Engineer: The target is a nuclease from Eubacteriales, possibly a single domain of it: MEIKDNYTRRAIVVNVVDGDTVDVDIDLGYYMIARHRVRLLRVNSPEKFGETRQAGFAAKEFTTNELLGKEVFLVSKKTDSFKRWLGEIYYNKDGELRNISDELLKSGNAIEYMV
The starting minibinder is: SNYIITQQDANELEDEIDELYEKVEEKQKKSGKNSKRLKSILKILETLRKILKKAMDTPPSPETNMILYIIIDIVEILRKIVDQ

The predicted pose of the binder on its target:
Amino acid sequence: MEIKDNYTRRAIVVNVVDGDTVDVDIDLGYYMIARHRVRLLRVNSPEKFGETRQAGFAAKEFTTNELLGKEVFLVSKKTDSFKRWLGEIYYNKDGELRNISDELLKSGNAIEYMV
Amino acid sequence: SNYIITQQDANELEDEIDELYEKVEEKQKKSGKNSKRLKSILKILETLRKILKKAMDTPPSPETNMILYIIIDIVEILRKIVDQ
Repeated sequence: MEIKDNYTRRAIVVNVVDGDTVDVDIDLGYYMIARHRVRLLRVNSPEKFGETRQAGFAAKEFTTNELLGKEVFLVSKKTDSFKRWLGEIYYNKDGELRNISDELLKSGNAIEYMV
Repeated sequence: SNYIITQQDANELEDEIDELYEKVEEKQKKSGKNSKRLKSILKILETLRKILKKAMDTPPSPETNMILYIIIDIVEILRKIVDQ
């Protein structure tokens, strides 16, 4: 049996910045909590300003309703030298494991985007 | 002072732009006069926010660091105008 090197951590979503950007408190173990802003992989939500303002706030509200205050699983992408943390966020809803990027795409609140 | 912009500095700038945008919107809602000036400030903030997001989505470089410094300076000027 090989020990997996995984970047999966439990976290709590403490703030939603945009449909595709959230603040999380990451459980690092050993009574250590790290707060980071995470940019969601594979999606780009509309801007909350100007012509797309209404769609941008709709995307923010969607992510807020799905994630805010919840315990989630953050799978971080291994990246060096980037200013943003990138990742996938998984959460339980109604007994099913969901990925917020997938849910944003299904709902029409984001488009596919390579970060 | 010219230092390397940290991820925390960039996140704070993102929050500052969003907060200032909301503040200007509230002032525009209450004011019948000078709405053209406030509307111009909103357009500038919108543009800065788009530039910031693009810069934050790219790998760090001297160019992205310079862009972030420019945005910081413009936001500071706009805040002073709004607060006066």

Analyst: Every structure here, and every gain, loss or lack of change, is a computational estimate rather than a measurement.

Engineer: The first trial makes E14R, D18L, D57Y and N65Y in the binder. What happens?

Analyst: Predicted affinity decreases sharply, and no reliable pose emerges. In the starting design, binder E14 forms salt bridges with target R37 and R84, binder D18 with target K48, and binder D57 with target R39 and R84. Removing those acids and facing arginines with another arginine plausibly hurts, but no single mutation can be blamed. The starting design remains the template, the best so far.

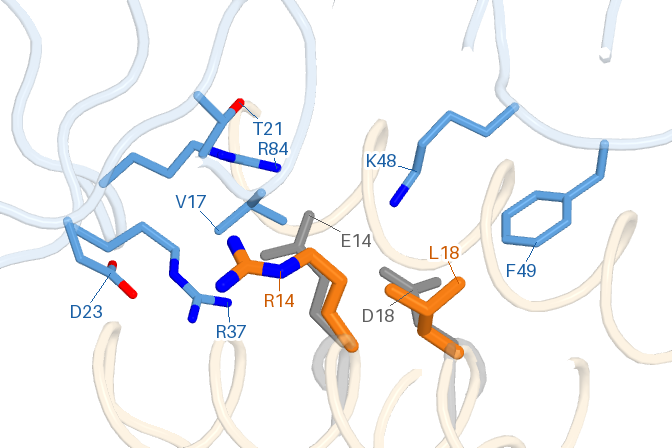
E14R and D18L overlaid on the earlier pose near target R37, K48 and R84, with old side chains gray, new ones orange and target residues blue. These views use one predicted model apiece and draw its polar contacts as dashes; only those that persist from model to model count as bonds in the text.

Engineer: What about K53R, D57Q and N65Y?

Analyst: This ranks higher and becomes the template. On helix 2, binder K53 pairs with target D20 and E47; arginine instead bridges target D18 and D20 and hydrogen-bonds to T21. Its broad charged tip may suit these clustered acids. Binder Q57 gives up the aspartate's salt bridges, while Y65 on helix 3 grazes target F82. The credit can't be divided here.

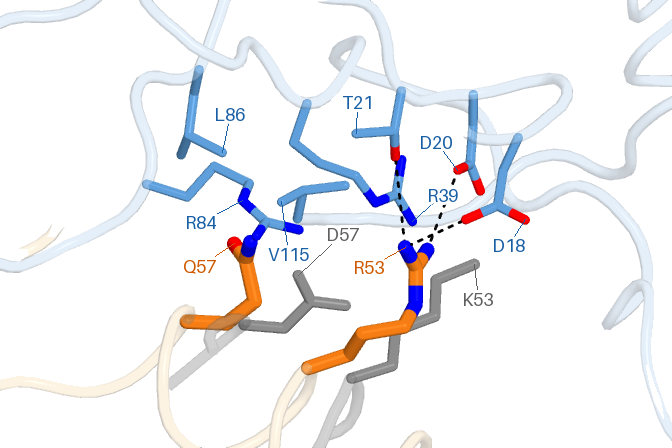
K53R and D57Q with target D18, D20, T21, R39 and R84.

Engineer: And Q7M, on helix 1?

Analyst: Predicted binding is much weaker. The glutamine hydrogen-bonds to the backbone of target F82 and K83. Methionine rests against target F82 and R84 but cannot replace those bonds, which probably explains the loss. Binder L68 also loses contact with target F82.

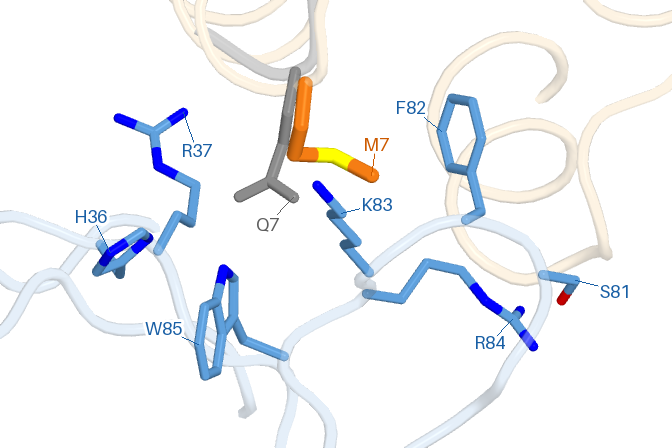
Q7M beside target F82, K83 and R84.

Engineer: Does K50R, on helix 2, change anything?

Analyst: The ranking is essentially unchanged, so the template keeps lysine. It only brushes target E47, and arginine finds no lasting partner, suggesting that this position contributes little.

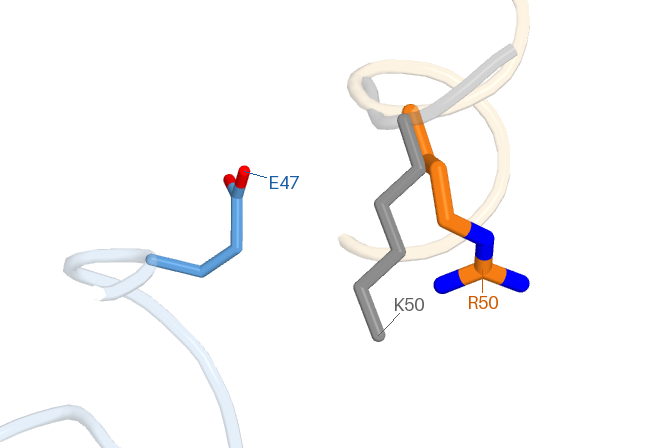
K50R with target E47.

Engineer: How does a trial of R53S, P60K and T64L fare?

Analyst: It ranks far lower, with no dependable pose. Serine is too short and lacks the charge to replace binder R53 at target D18 and D20. Binder P60, in a loop, lies against target F82, and binder T64 just reaches that ring. Either patch could be responsible.

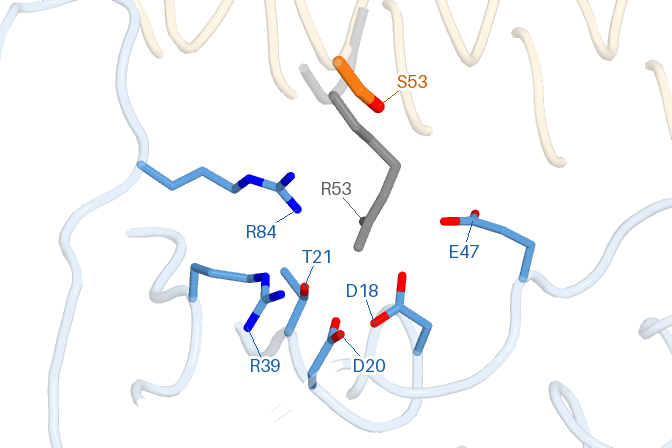
R53S with target D18, D20, T21 and E47.

Engineer: What does M56L do on helix 2?

Analyst: Predicted affinity increases, and L56 joins the template. Like methionine, leucine sits against target R84 and makes a backbone-to-backbone hydrogen bond with it, but it also contacts target F82. The branched hydrophobic side chain seems to fit that ring better. Elsewhere, binder R53 gains a salt bridge with target E47, and binder Y65 a hydrogen bond to target S81.

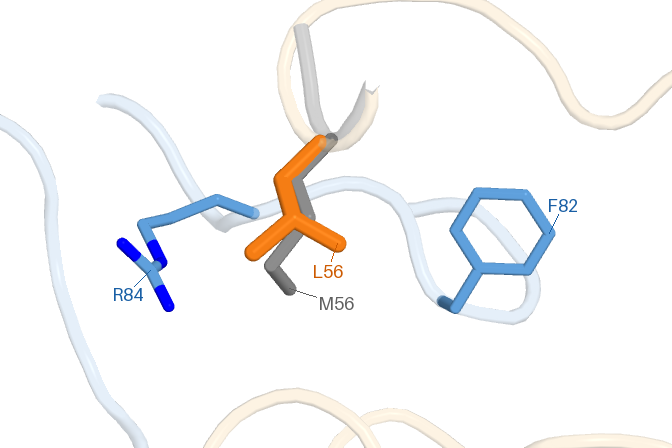
M56L beside target F82 and R84.

Engineer: Next come Y21R, R49M and P60L.

Analyst: Predicted binding is far weaker, and the binder's placement is uncertain. In the template, binder Y21 and R49 both lie against target F49, and the arginine bridges target D18 and E47. Binder P60 nestles against target D80, S81 and F82. The trial removes an aromatic ring, a well-paired charge and a rigid loop residue together, so the cause is unresolved.

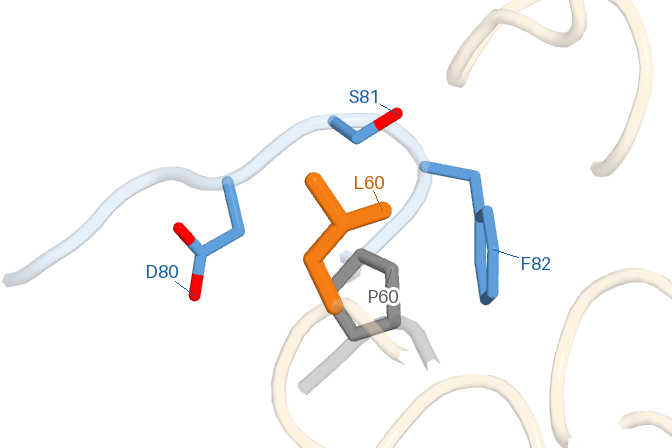
P60L overlaid on the earlier pose, with target D80, S81 and F82.

Engineer: What does Q7M do now that L56 is present?

Analyst: It ranks lower, though less drastically than before. Here the glutamine hydrogen-bonds to target T79 and the backbone of S81 and K83. Methionine offers only packing, against target F82, K83 and R84, and binder Y65 loses its bond to target S81. Again, packing seems a poor substitute for hydrogen bonding at position 7.

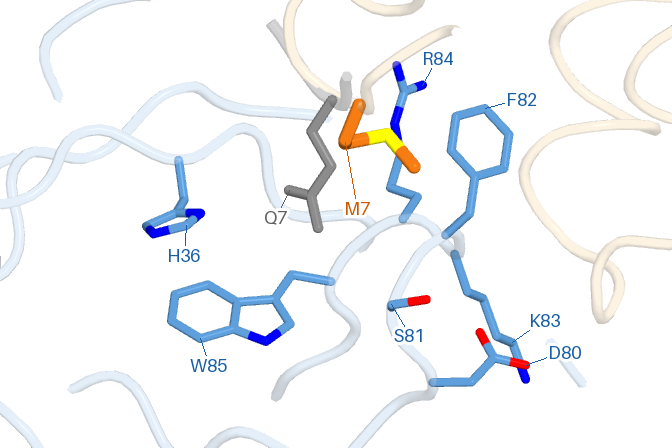
Q7M with target S81, F82, K83 and R84.

Engineer: Suppose we combine Q7L, R53N and A55I.

Analyst: Predicted affinity decreases steeply, leaving no trustworthy pose. Leucine cannot make the side-chain hydrogen bonds of binder Q7, and neutral asparagine cannot make the salt bridges of binder R53 to target D18, D20 and E47. Binder A55 only skims target F82. The polar losses are likely culprits, though neither is isolated.

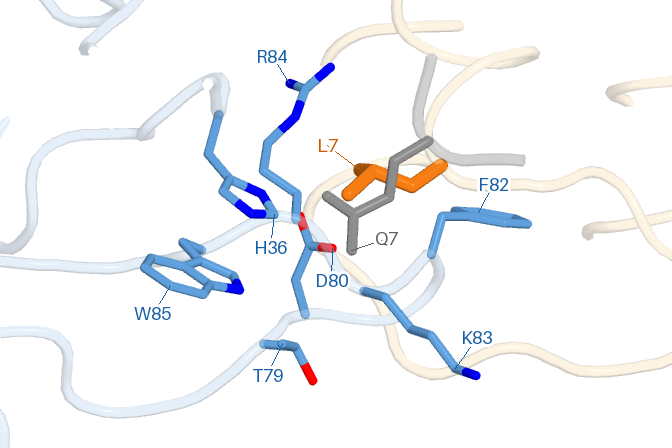
Q7L near target T79, F82 and K83.

Engineer: How about Q7E, N11S and E22K, all on helix 1?

Analyst: The variant ranks much lower. Binder E7 leans on target K83 and R84 without the glutamine's hydrogen bonds. Serine preserves the contacts of binder N11 with target R37 and R84, and position 22 loses only a faint touch on target F57. Binder R49 also loses its salt bridge with target E47. The lost polar contacts may matter, but the blame can't be assigned.

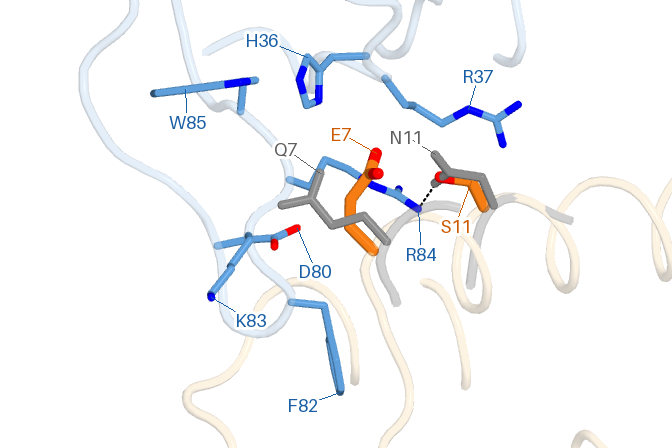
Q7E and N11S near target R37, K83 and R84.

Engineer: And Q7K, N11D, Y21W and E25W?

Analyst: There is a large decrease in predicted affinity. Binder K7 keeps only the packing on target F82. Both tryptophans contact target R53, but binder position 21 loses its hydrogen bond to the target G50 backbone, and position 25 its salt bridge with target R53. Binder D11 gains a salt bridge with target R84, yet that and the added bulk apparently fail to cover the losses.

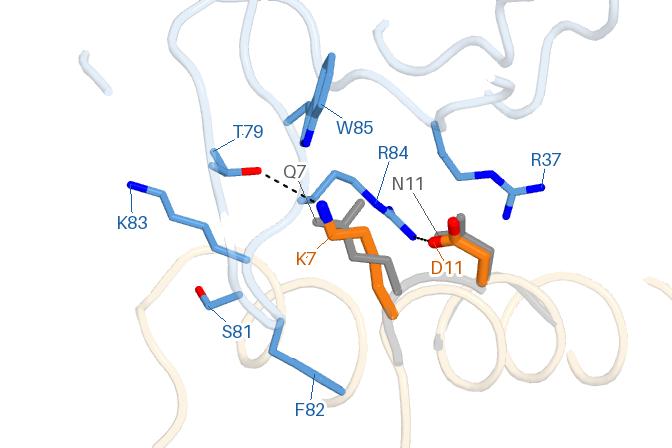
Q7K and N11D with target R37, F82 and R84.

Engineer: What follows from E14S, R49E and L56E?

Analyst: Much weaker predicted binding, with no settled pose. Serine removes the acid facing target R37 and R84. On the template's geometry, binder E49 would face the like charges of target D18 and E47, and binder E56 would put a charge against target F82. Any of these could be costly.

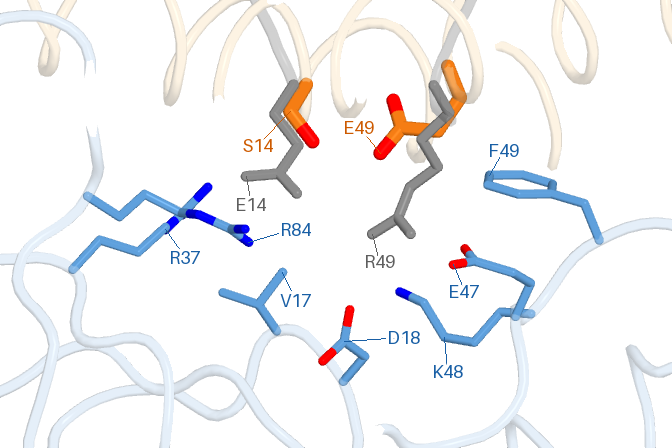
R49E and E14S with target D18, R37, E47 and R84.

Engineer: What if Y65N restores the starting residue?

Analyst: Predicted affinity decreases, so tyrosine stays. It hydrogen-bonds to target S81 and lies against F82, whereas the shorter asparagine holds no stable contact. Binder L56 also loses target F82, and binder P60 loses target S81. This isolates a benefit of Y65, which perhaps also steadies its neighbors.

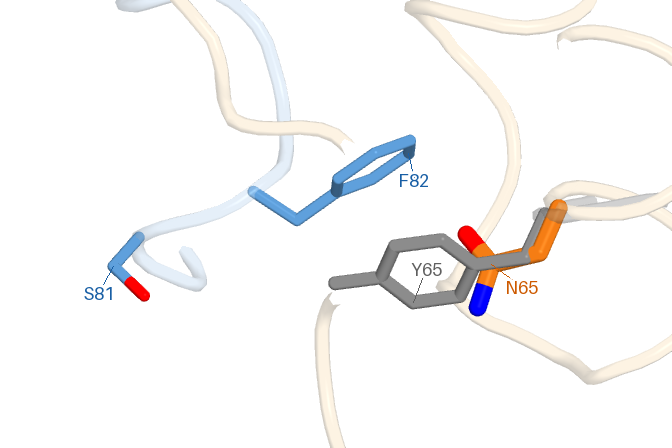
Y65N beside target S81 and F82.

Engineer: Now take Q7E, D9E, D18F and Q57D.

Analyst: Predicted binding is stronger, and all four enter the template. Binder position 18, on helix 1, trades its salt bridge with target K48 for aromatic packing against target K48, F49 and F57. Nearby, binder I17 now reaches target F49, and binder E22 pairs with target R53. The restored binder D57 bridges target R39, while position 9 has no regular partner before or after. Binder E7 swaps the glutamine's contacts for a hydrogen bond to target H36.

Engineer: But Q7E appeared in a trial that ranked lower.

Analyst: It had different companions and made no hydrogen bond there. Neither trial isolates it, and the appealing fit of binder F18 is likewise untested alone.

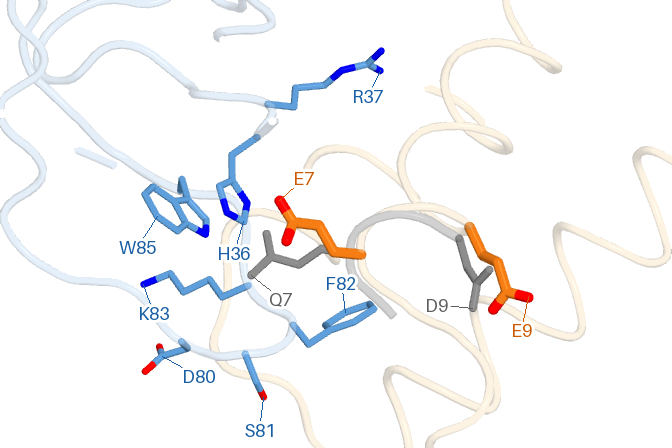
Q7E and D9E with target H36, R37, F82 and K83.

Engineer: What does E14M do on helix 1?

Analyst: It ranks far lower. The glutamate bridges target R37 and R84, while methionine makes no persistent contact. Binder N11 also loses its hydrogen bonds to those arginines. The acid appears to anchor this stretch, despite sitting near the like charge of target D18.

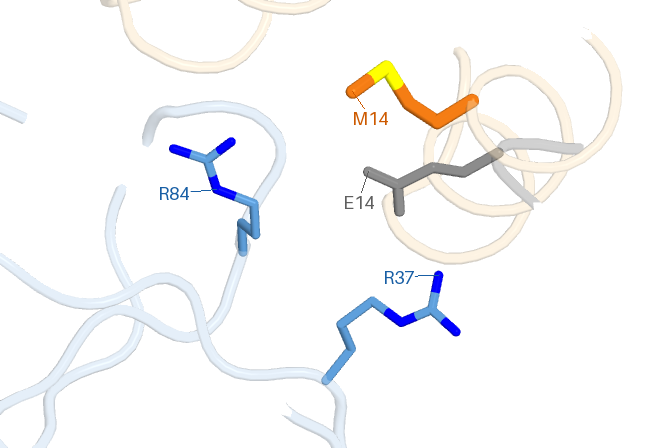
E14M with target R37 and R84.

Engineer: How do N11D, D15W, R53S and D57Q fare together?

Analyst: Predicted affinity decreases greatly, and the pose is unreliable. The mutations remove the charges pairing binder D15 with target R37, binder R53 with target D20 and E47, and binder D57 with target R39. Binder N11, which bonds to target R37 and R84, changes too. Every replacement of binder R53 has come in a variant ranking far lower, but always alongside other mutations.

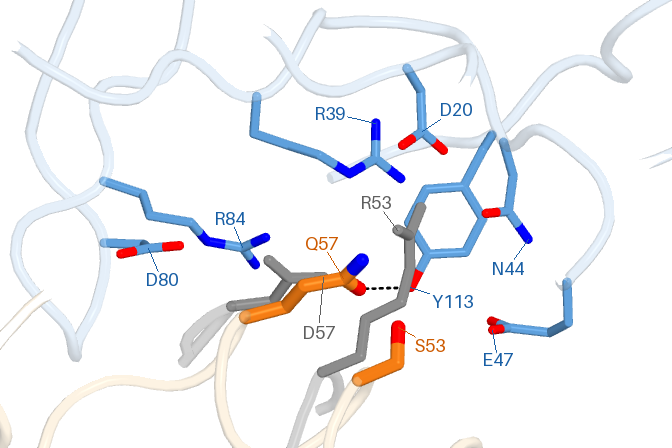
R53S and D57Q near target D20, R39, N44 and E47.

Engineer: And I5V, in the binder's opening loop?

Analyst: Predicted binding is about the same, so isoleucine stays. Both side chains only graze target F82, so trimming a carbon probably matters little.

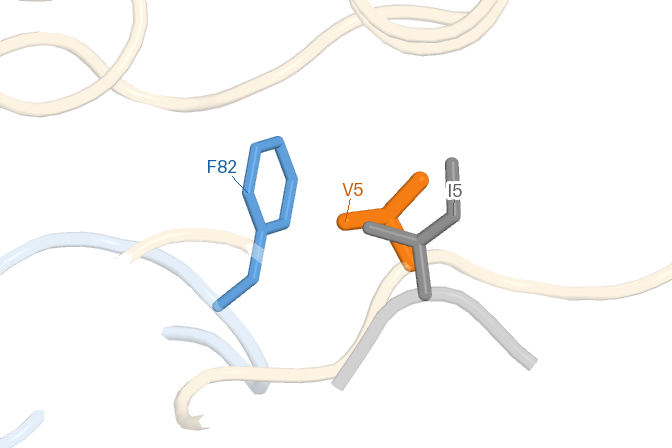
I5V near target F82.

Engineer: Which design is best overall?

Analyst: The template carrying Q7E, D9E, D18F, K53R, M56L and N65Y, with position 57 back to aspartate. It ranks far higher than the start, and its interface is predicted with confidence. Its sequence is: SNYIITEQEANELEDEIFELYEKVEEKQKKSGKNSKRLKSILKILETLRKILRKALDTPPSPETYMILYIIIDIVEILRKIVDQ

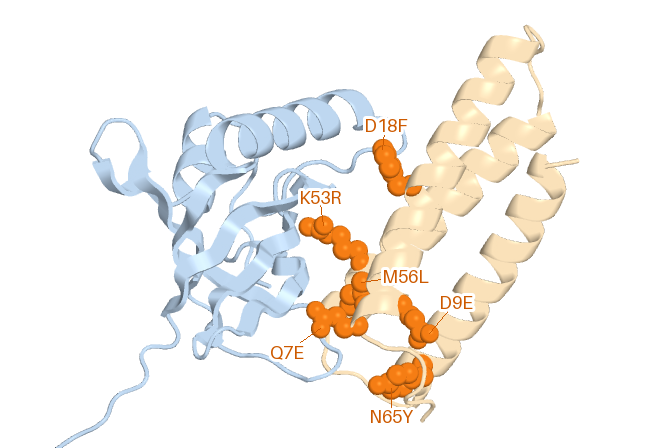
The final complex, with the target pale blue, the binder pale orange and side chains that differ from the start as orange spheres.

Engineer: So what does this target want from a binder?

Analyst: The predictions favor matched charges alongside packing on the target's exposed aromatic rings. Single mutations give the firmest support: an acid at binder position 14 for target R37 and R84, and leucine at 56 and tyrosine at 65 around target F82. Position 7 seems to need a side chain that makes a hydrogen bond, as glutamine does, or glutamate in the final design.

Combined mutations suggest the rest. Arginines at binder positions 49 and 53 face the target's acidic D18, D20 and E47, while acids at binder 15 and 57 meet target R37 and R39, and those at 22 and 25 meet target R53. Aromatics at binder 18 and 21 cover target F49, and binder P60 rests on target F82.

The predictions argue against hydrophobic replacements at binder positions 7 and 14, removing or reversing well-paired charges, and trading hydrogen bonds for bulk alone. Conservative swaps at the marginal binder positions 5 and 50 offer little.